How does a protein grip a surface where oily patches sit among acidic and basic side chains? Covering the oily parts releases water, which helps, but burying a charge without a partner is costly. The site here poses that problem across several helices and a loop. It belongs to a PII-uridylyltransferase/glutamine-synthetase adenylyltransferase domain-containing protein from an Actinomycetes bacterium, and the binder is a nanobody.

Target sequence: MRERIERERVKPPEAAKFHFKLGIGSLADVQFAVELSLMRHGSARPEIRSRRTLEAIDRLAAAKLMTGSAARDLGEAFVFCTDVKNALEMDRRVHADAVPPAHDDQTALARRLGYEEYPRQSFIDDYLRVTRRARRAMERVFSEETAPA

Starting nanobody: QVQLQESGGGLVQPGGSLRLSCAASGFTIIILVMGWFRQAPGKEREFVAASRLSSGSTNYADSVKGRFTISTDNAKNTVYLQMNSLNSGDTAVYYCAAGEGRYYASPRQERYDYWGQGTQVTVSS

Co-folded model of the target and the binder:
Amino acid sequence: MRERIERERVKPPEAAKFHFKLGIGSLADVQFAVELSLMRHGSARPEIRSRRTLEAIDRLAAAKLMTGSAARDLGEAFVFCTDVKNALEMDRRVHADAVPPAHDDQTALARRLGYEEYPRQSFIDDYLRVTRRARRAMERVFSEETAPA
Amino acid sequence: QVQLQESGGGLVQPGGSLRLSCAASGFTIIILVMGWFRQAPGKEREFVAASRLSSGSTNYADSVKGRFTISTDNAKNTVYLQMNSLNSGDTAVYYCAAGEGRYYASPRQERYDYWGQGTQVTVSS
């Protein structure tokens, strides 16, 4: 089932591997994990329901329906990817969905996000770590929510 | 919305060690970076160390590098500062700081959204 879902998702082009909306460990993975958990538990546990992603994650963890580590990894990815998106849109870049491919643009983005020493490298390292952990957290959530009883 | 509580300060002899703790509570899911600043009497608050909670990425002031170690417990939204080889220049109020993670472990205090009340560290013979 996970392989079918992963296979059916649009695989981004190489330039879009830093796609913070639809890529690996991006906003889509976070939203998928949260929506799956809310779908599975929301009727029996209405206190977890929220239209706000971070609030839903917090409530799922408080209800012990999501592990603390999964909640932090998904929450960090949501905040981080949202910050990246907002930083790009404040530069008057219309409707950005991915980290720009040019190194100079990545350096400018990193500086706007507050990276100071080795800004591009530090930002890219954080991006990859954050999104990798979020993908793993989404996969754990998916596995737990779809496991046979 | 987010509260920070420091502990572990106190009086210590030169060459000694202390371990500071800071626990975040409230709506902590938005907290992605935590760190420590300090302020000696009559001086400006200065950066000590910071860490991203999930990545473990760290940053240290040059004056403490090699003597202080920052670490985190991501499950508890807690940051620790192990302070070794303390000297009189380390005497200060130590403040815990936390940020919503728009920035890496920044040395700039304006990049932190939440602050504790501080804990006193005094190094004297």

All structures and binding effects described here are computed, not measured. Residues are numbered sequentially along each chain, not by an antibody scheme. Substitutions are always in the nanobody, and each variant is built on and compared with the best design so far.

## Variant 1: I29T+P107S

Problem: The nanobody's I29, in CDR1, rests against target L54, I57, D58 and G75, while P107 in CDR3 only grazes target E116. What happens with small hydroxyl side chains at both positions?

Solution: The calculation disfavors the pair and finds no reliable binding pose. Threonine may be too polar for the patch under I29, but the two effects cannot be separated.

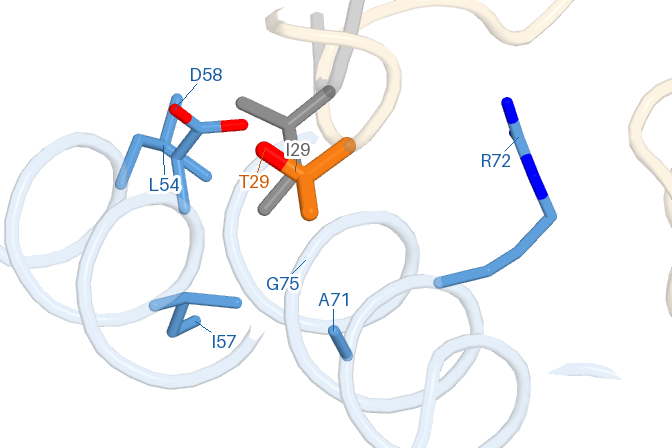
I29T near target L54, I57, D58 and G75, with the old side chain gray, the new one orange and target residues blue. Throughout, dashed lines are the polar contacts of just the one model drawn; the discussion ignores those that don't recur across predictions.

## Variant 2: F27S

Problem: F27 in CDR1 lies across target L54, E55 and D58. Can serine stand in for the ring?

Solution: The modelled interaction gets much weaker, and no convincing pose emerges. Serine probably cannot cover the leucine and the carbon stems of the neighboring acids.

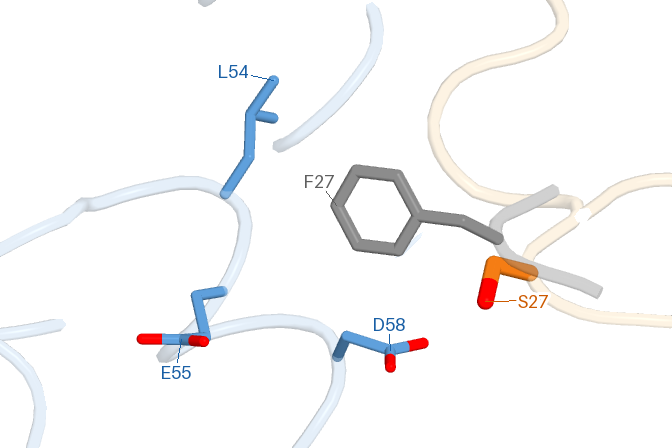
F27S beside target L54, E55 and D58.

## Variant 3: L32F

Problem: L32 in CDR1 sits against target E76 and V79. What does a larger, aromatic side chain do here?

Solution: The calculation is essentially indifferent, and L32 stays. F32 keeps both contacts and adds target G75, but the nanobody shifts. Its I30 reaches target L54, while F27 loses target L54 and E55. Such gains and losses plausibly cancel.

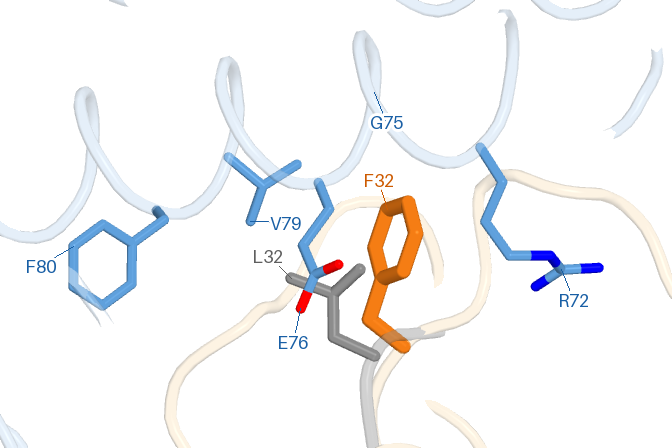
L32F among target G75, E76, V79 and F80.

## Variant 4: S54K

Problem: S54 in CDR2 hydrogen-bonds to target E76 and, through its backbone, to target R133. How does a positively charged lysine fare?

Solution: It is strongly disfavored by the calculation, leaving no dependable pose. Lysine could pair with glutamate in principle, but it may be too long for a spot that suits a short hydroxyl, with an arginine nearby.

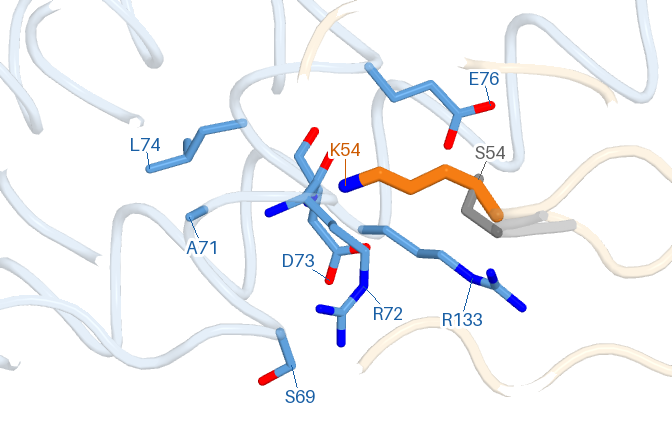
S54K laid onto the earlier design's pose, near target R72, E76 and R133.

## Variant 5: N59L

Problem: N59 in CDR2 makes no steady contact with the target. Does replacing it with leucine matter?

Solution: The modelled interaction gets stronger, and N59L is carried forward. L59 has no steady contact either. Elsewhere, the nanobody's Y104 gains target L113 and loses target E116, and its S55 leaves target R129. The effect may be indirect, as the contacts do not explain it.

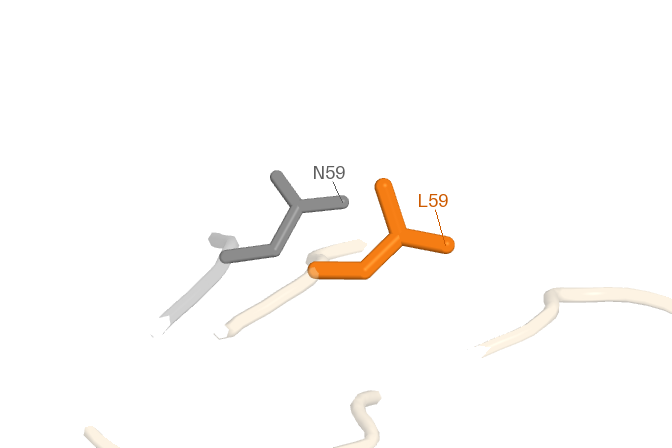
N59L, with no target residue close enough to be drawn.

## Variant 6: F27Q+Y103R

Problem: F27 covers target L54, E55 and D58. Y103 in CDR3 touches target E76, F80, D126 and V130, hydrogen-bonding to E76. Can polar side chains replace both rings?

Solution: The calculation strongly disfavors this variant and cannot place it with confidence. Losing F27 could be enough, given the serine result, so arginine's own effect is unknown.

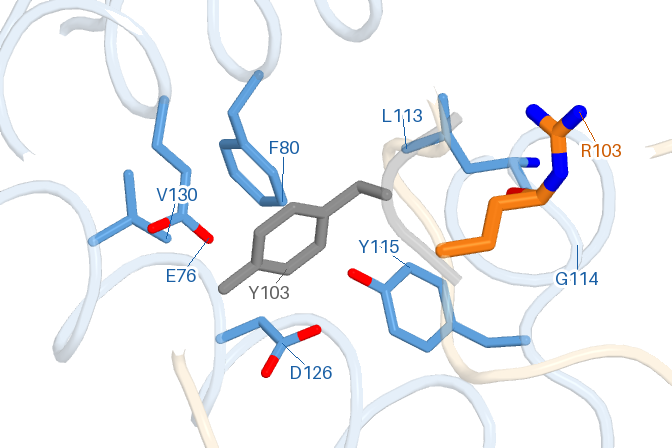
Y103R near target E76, F80, D126 and V130.

## Variant 7: L32I

Problem: L32 contacts target E76 and V79. Is its isomer, isoleucine, interchangeable with it?

Solution: The modelled interaction becomes much weaker. I32 keeps target E76 but loses V79, and the nanobody's Y104 loses target L113, despite some new contacts elsewhere. Shape seems to matter: leucine and phenylalanine both branch farther from the backbone than isoleucine, and both reach V79.

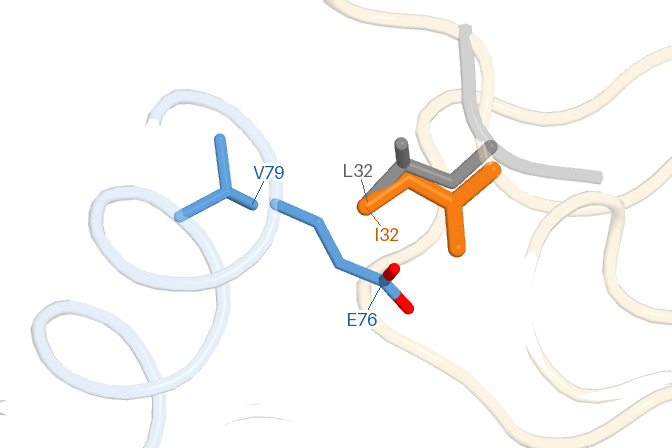
L32I beside target E76 and V79.

## Variant 8: Y104A

Problem: Y104 in CDR3 leans on target L113 and G114 and hydrogen-bonds to the L113 backbone. What follows from trimming it to alanine?

Solution: The calculation favors the substitution, and it joins N59L in the best design so far. A104 nestles against target G114 and Y115. The nanobody's P107 now contacts target E116, and its R108 forms a salt bridge to that glutamate and a hydrogen bond to the backbone of target R111. Removing bulk probably lets CDR3 settle closer to the target loop.

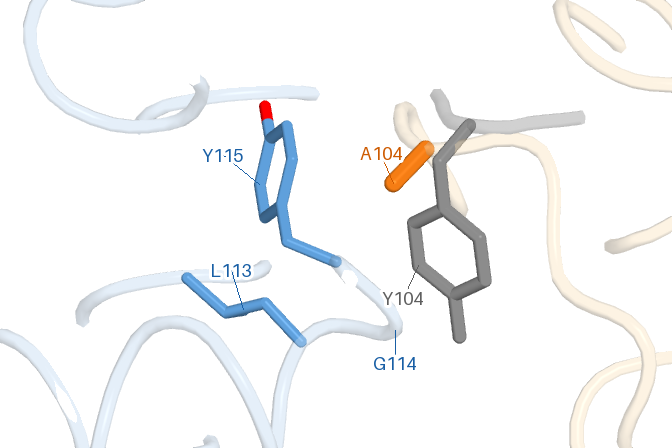
Y104A beside target L113, G114 and Y115.

## Variant 9: F27Y+P107L

Problem: F27 now touches target L54 and E55, and P107 rests on target E116. What comes of adding a hydroxyl to the ring and exchanging proline for leucine?

Solution: The pair is disfavored by the calculation. Y27 hydrogen-bonds to the backbone of target E55, but both it and the nanobody's I30 lose target L54. L107 only brushes target E116. Uncovering L54 may outweigh the new bond, though either substitution could be responsible.

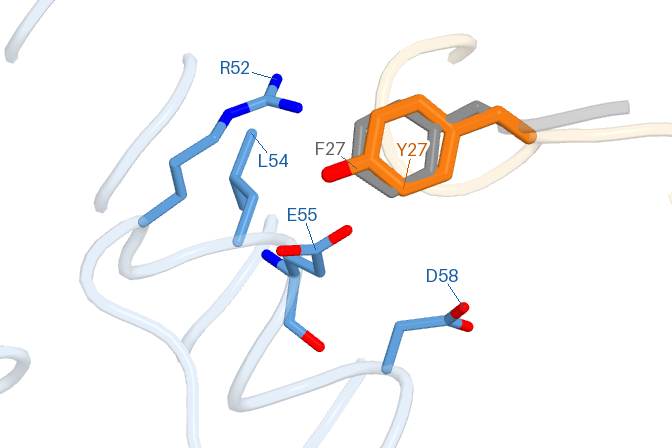
F27Y near target L54, E55 and D58.

## Variant 10: Y103P

Problem: Y103 lies against target E76, F80, D126 and V130, and now hydrogen-bonds to target R129. How does proline do in its place?

Solution: The modelled interaction weakens sharply. The pose shifts, with P103 touching target F80, L113 and Y115. The nanobody's R102 loses its salt bridge to target D83, and its R108 loses the bond to target R111. Proline restricts the backbone and cannot donate a hydrogen bond, either of which could unsettle CDR3.

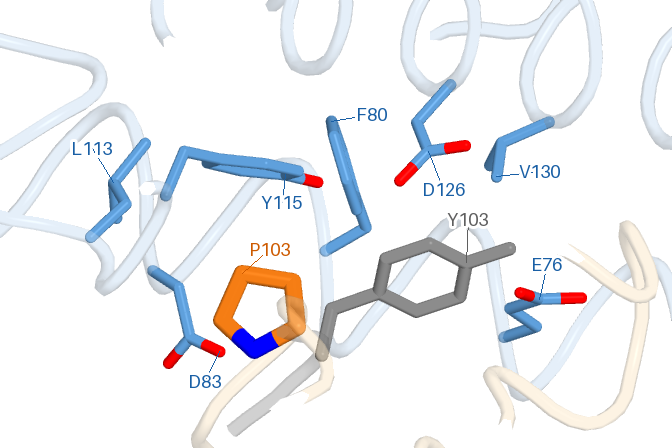
Y103P among target E76, F80, L113, Y115, D126 and V130.

## Variant 11: S54D+S106N

Problem: S54 hydrogen-bonds to target E76, and S106 in CDR3 touches target G114. What do aspartate and asparagine make of these spots?

Solution: The calculation strongly disfavors them and gives no trustworthy pose. Aspartate would face another acid in target E76, so repulsion is plausible, although S106N may also contribute.

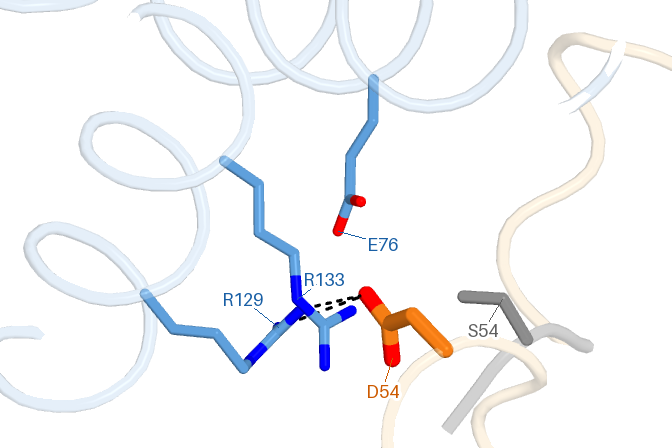
S54D near target E76, R129 and R133.

## Variant 12: R108P

Problem: R108 in CDR3 pairs with target E116 and hydrogen-bonds to the backbone of target R111. What is the effect of proline here?

Solution: The modelled interaction gets much weaker, with no well-defined pose. Proline can make neither bond and may also distort the loop.

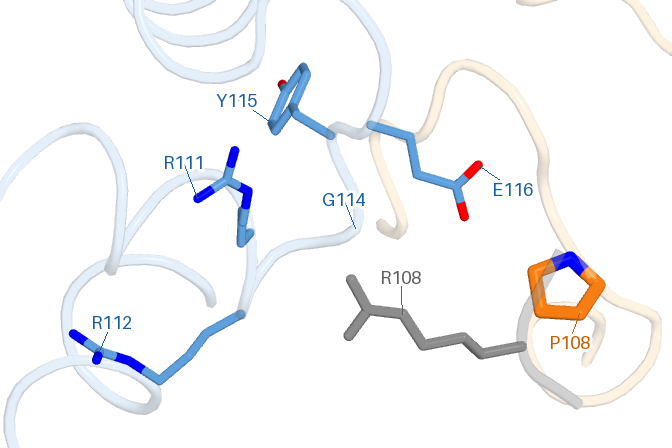
R108P near target R111, G114 and E116.

## Variant 13: L32K

Problem: L32 touches target E76 and V79, in a neighborhood rich in acids. How does lysine compare?

Solution: It is disfavored by the calculation. K32 forms a salt bridge with target D83 but gives up both of leucine's contacts. The pose shifts, and the nanobody's S54 loses its bond to target E76. As with isoleucine, leaving V79 appears costly, and the new charge pair does not seem to compensate.

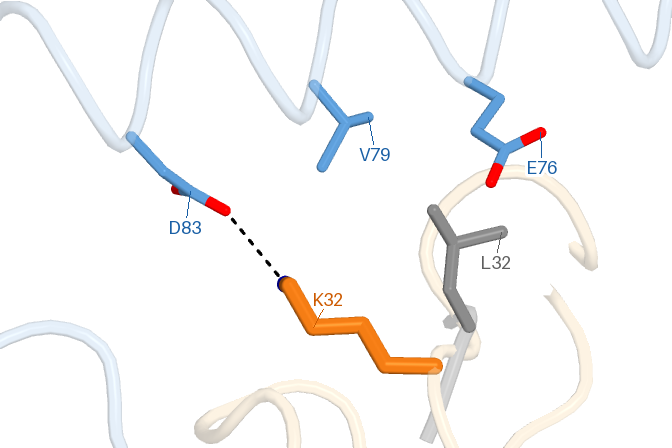
L32K with target E76, V79 and D83.

## Variant 14: R102Y

Problem: R102 in CDR3 forms a salt bridge with target D83. What happens when tyrosine takes over?

Solution: The modelled interaction is far weaker. In a shifted pose, Y102 lies against target E76, F80, D126 and V130. The nanobody's Y103 loses the last two of these, and A104 loses target G114. The new ring seems to displace its neighbor, sacrificing a salt bridge to cover surface that was already covered.

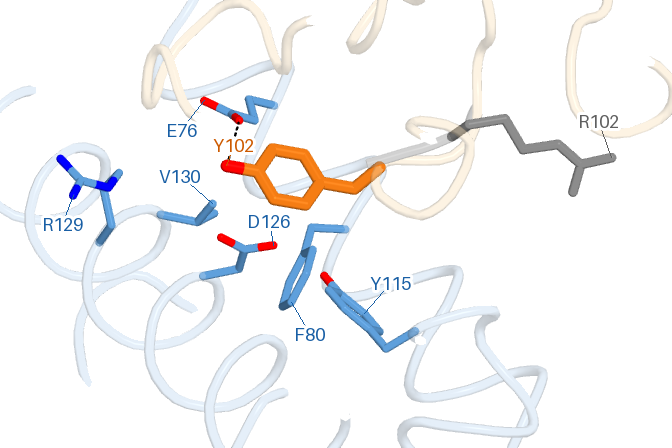
R102Y near target E76, F80, D126 and V130, with the old binder laid onto the new pose.

## Variant 15: A104S+R111Q

Problem: A104 touches target G114 and Y115. The nanobody's R111, in CDR3, pairs with target D83, rests on target L113 and hydrogen-bonds to the backbone of target R112 and L113. How do serine and glutamine fare?

Solution: The calculation strongly disfavors the combination. Neither new residue holds a steady contact, the pose shifts, and the nanobody's Y103 and P107 lose contacts too. Losing arginine's charge and reach is a plausible cause, but it is not tested alone.

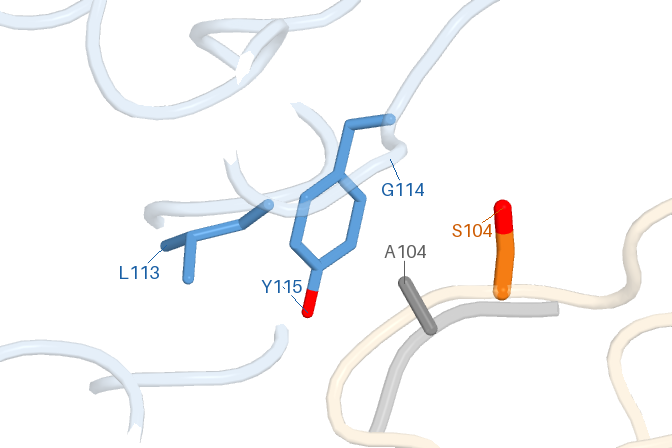
A104S beside target L113, G114 and Y115.

## Variant 16: Y103N+P107S

Problem: Y103 spans target E76, F80, D126 and V130 and bonds to target R129, while P107 rests on target E116. What do two small polar residues do here?

Solution: The modelled interaction gets stronger, and both substitutions are carried forward. N103 touches target F80 and D83, hydrogen-bonding to the backbone of the first and the side chain of the second. S107 bonds to target E116 through both its hydroxyl and its backbone. The nanobody's R52, in CDR2, gains target F80 and a salt bridge to target E76, while R102 loses its bridge to target D83.

Well-placed hydrogen bonds apparently can replace the ring, and proline offers none at either position. Neither substitution earns the credit alone, and P107S was also part of the disfavored first variant.

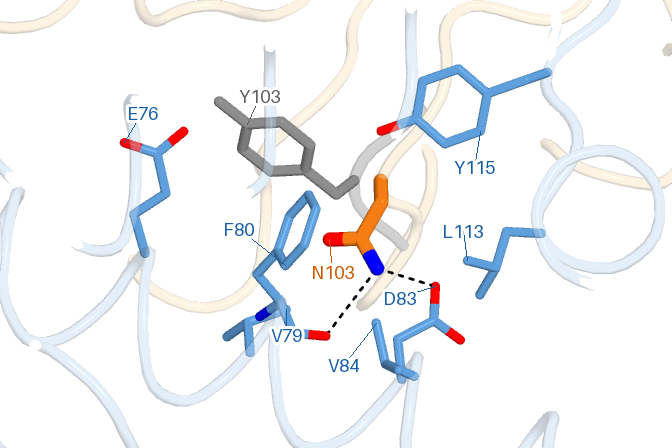
Y103N among target E76, F80 and D83.

## Variant 17: I30Y

Problem: I30 in CDR1 makes only glancing contact with target L54 and V79. What does a larger tyrosine bring?

Solution: The calculation disfavors it, so I30 stays. Y30 does settle against target L54. Meanwhile, the nanobody's S54 gains a backbone bond to target R133, and S55 loses one to target R129. These trades offer no clear explanation.

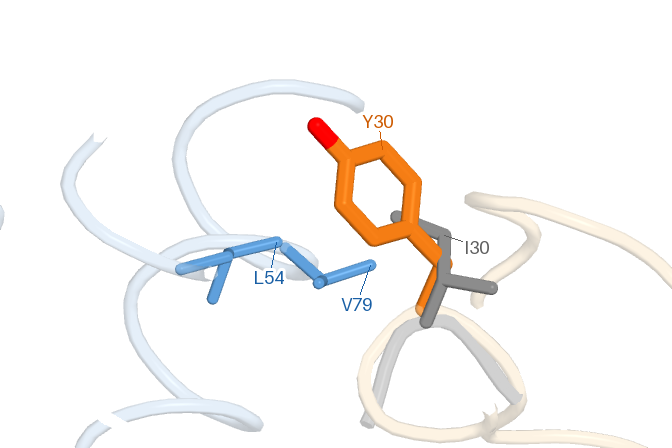
I30Y near target L54 and V79.

## What this target wants

The best design overall is variant 16, carrying N59L+Y103N+Y104A+P107S. Its modelled interaction is much stronger than that of the starting nanobody, and its interface is predicted with confidence.

Final nanobody: QVQLQESGGGLVQPGGSLRLSCAASGFTIIILVMGWFRQAPGKEREFVAASRLSSGSTLYADSVKGRFTISTDNAKNTVYLQMNSLNSGDTAVYYCAAGEGRNAASSRQERYDYWGQGTQVTVSS

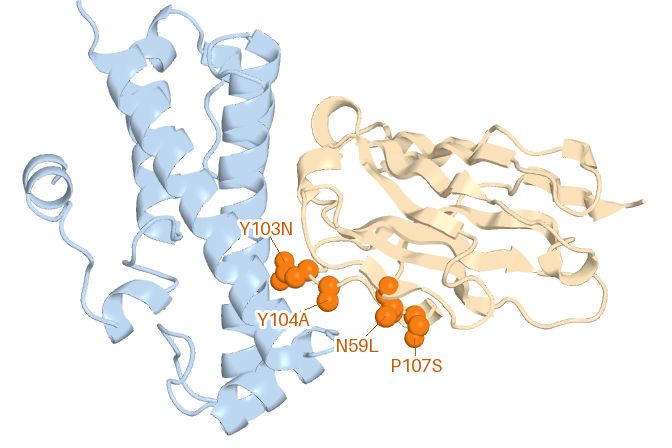
The final complex, with the target pale blue, the binder pale orange and side chains that differ from the start as orange spheres.

In CDR1, the predictions favor hydrophobic side chains of the right shape: F27 and I29 over target L54 and its neighbors, and leucine or phenylalanine at 32 to reach target V79.

In CDR2, they favor a short hydroxyl at 54 facing target E76, with R52 bridging to target E76 and D126. In the final model, the nanobody's L59 also touches target E116 and E117, and its framework K65 pairs with E117.

In CDR3, they favor a small residue at 104 against target G114 and Y115, surrounded by hydrogen-bonding groups. N103 meets target F80 and D83, S106 and S107 meet target E116, and the nanobody's R111 meets the backbone of target L113. Arginines at 102 and 108 are preferred to the replacements tried, although neither is among the final contacts.

The predictions argue against polar replacements at 27, charges at 54, isoleucine or lysine at 32, tyrosine at 30 or 102, and proline at 103 or 108. On this surface, a new contact is often not enough to earn a better prediction when it displaces existing ones.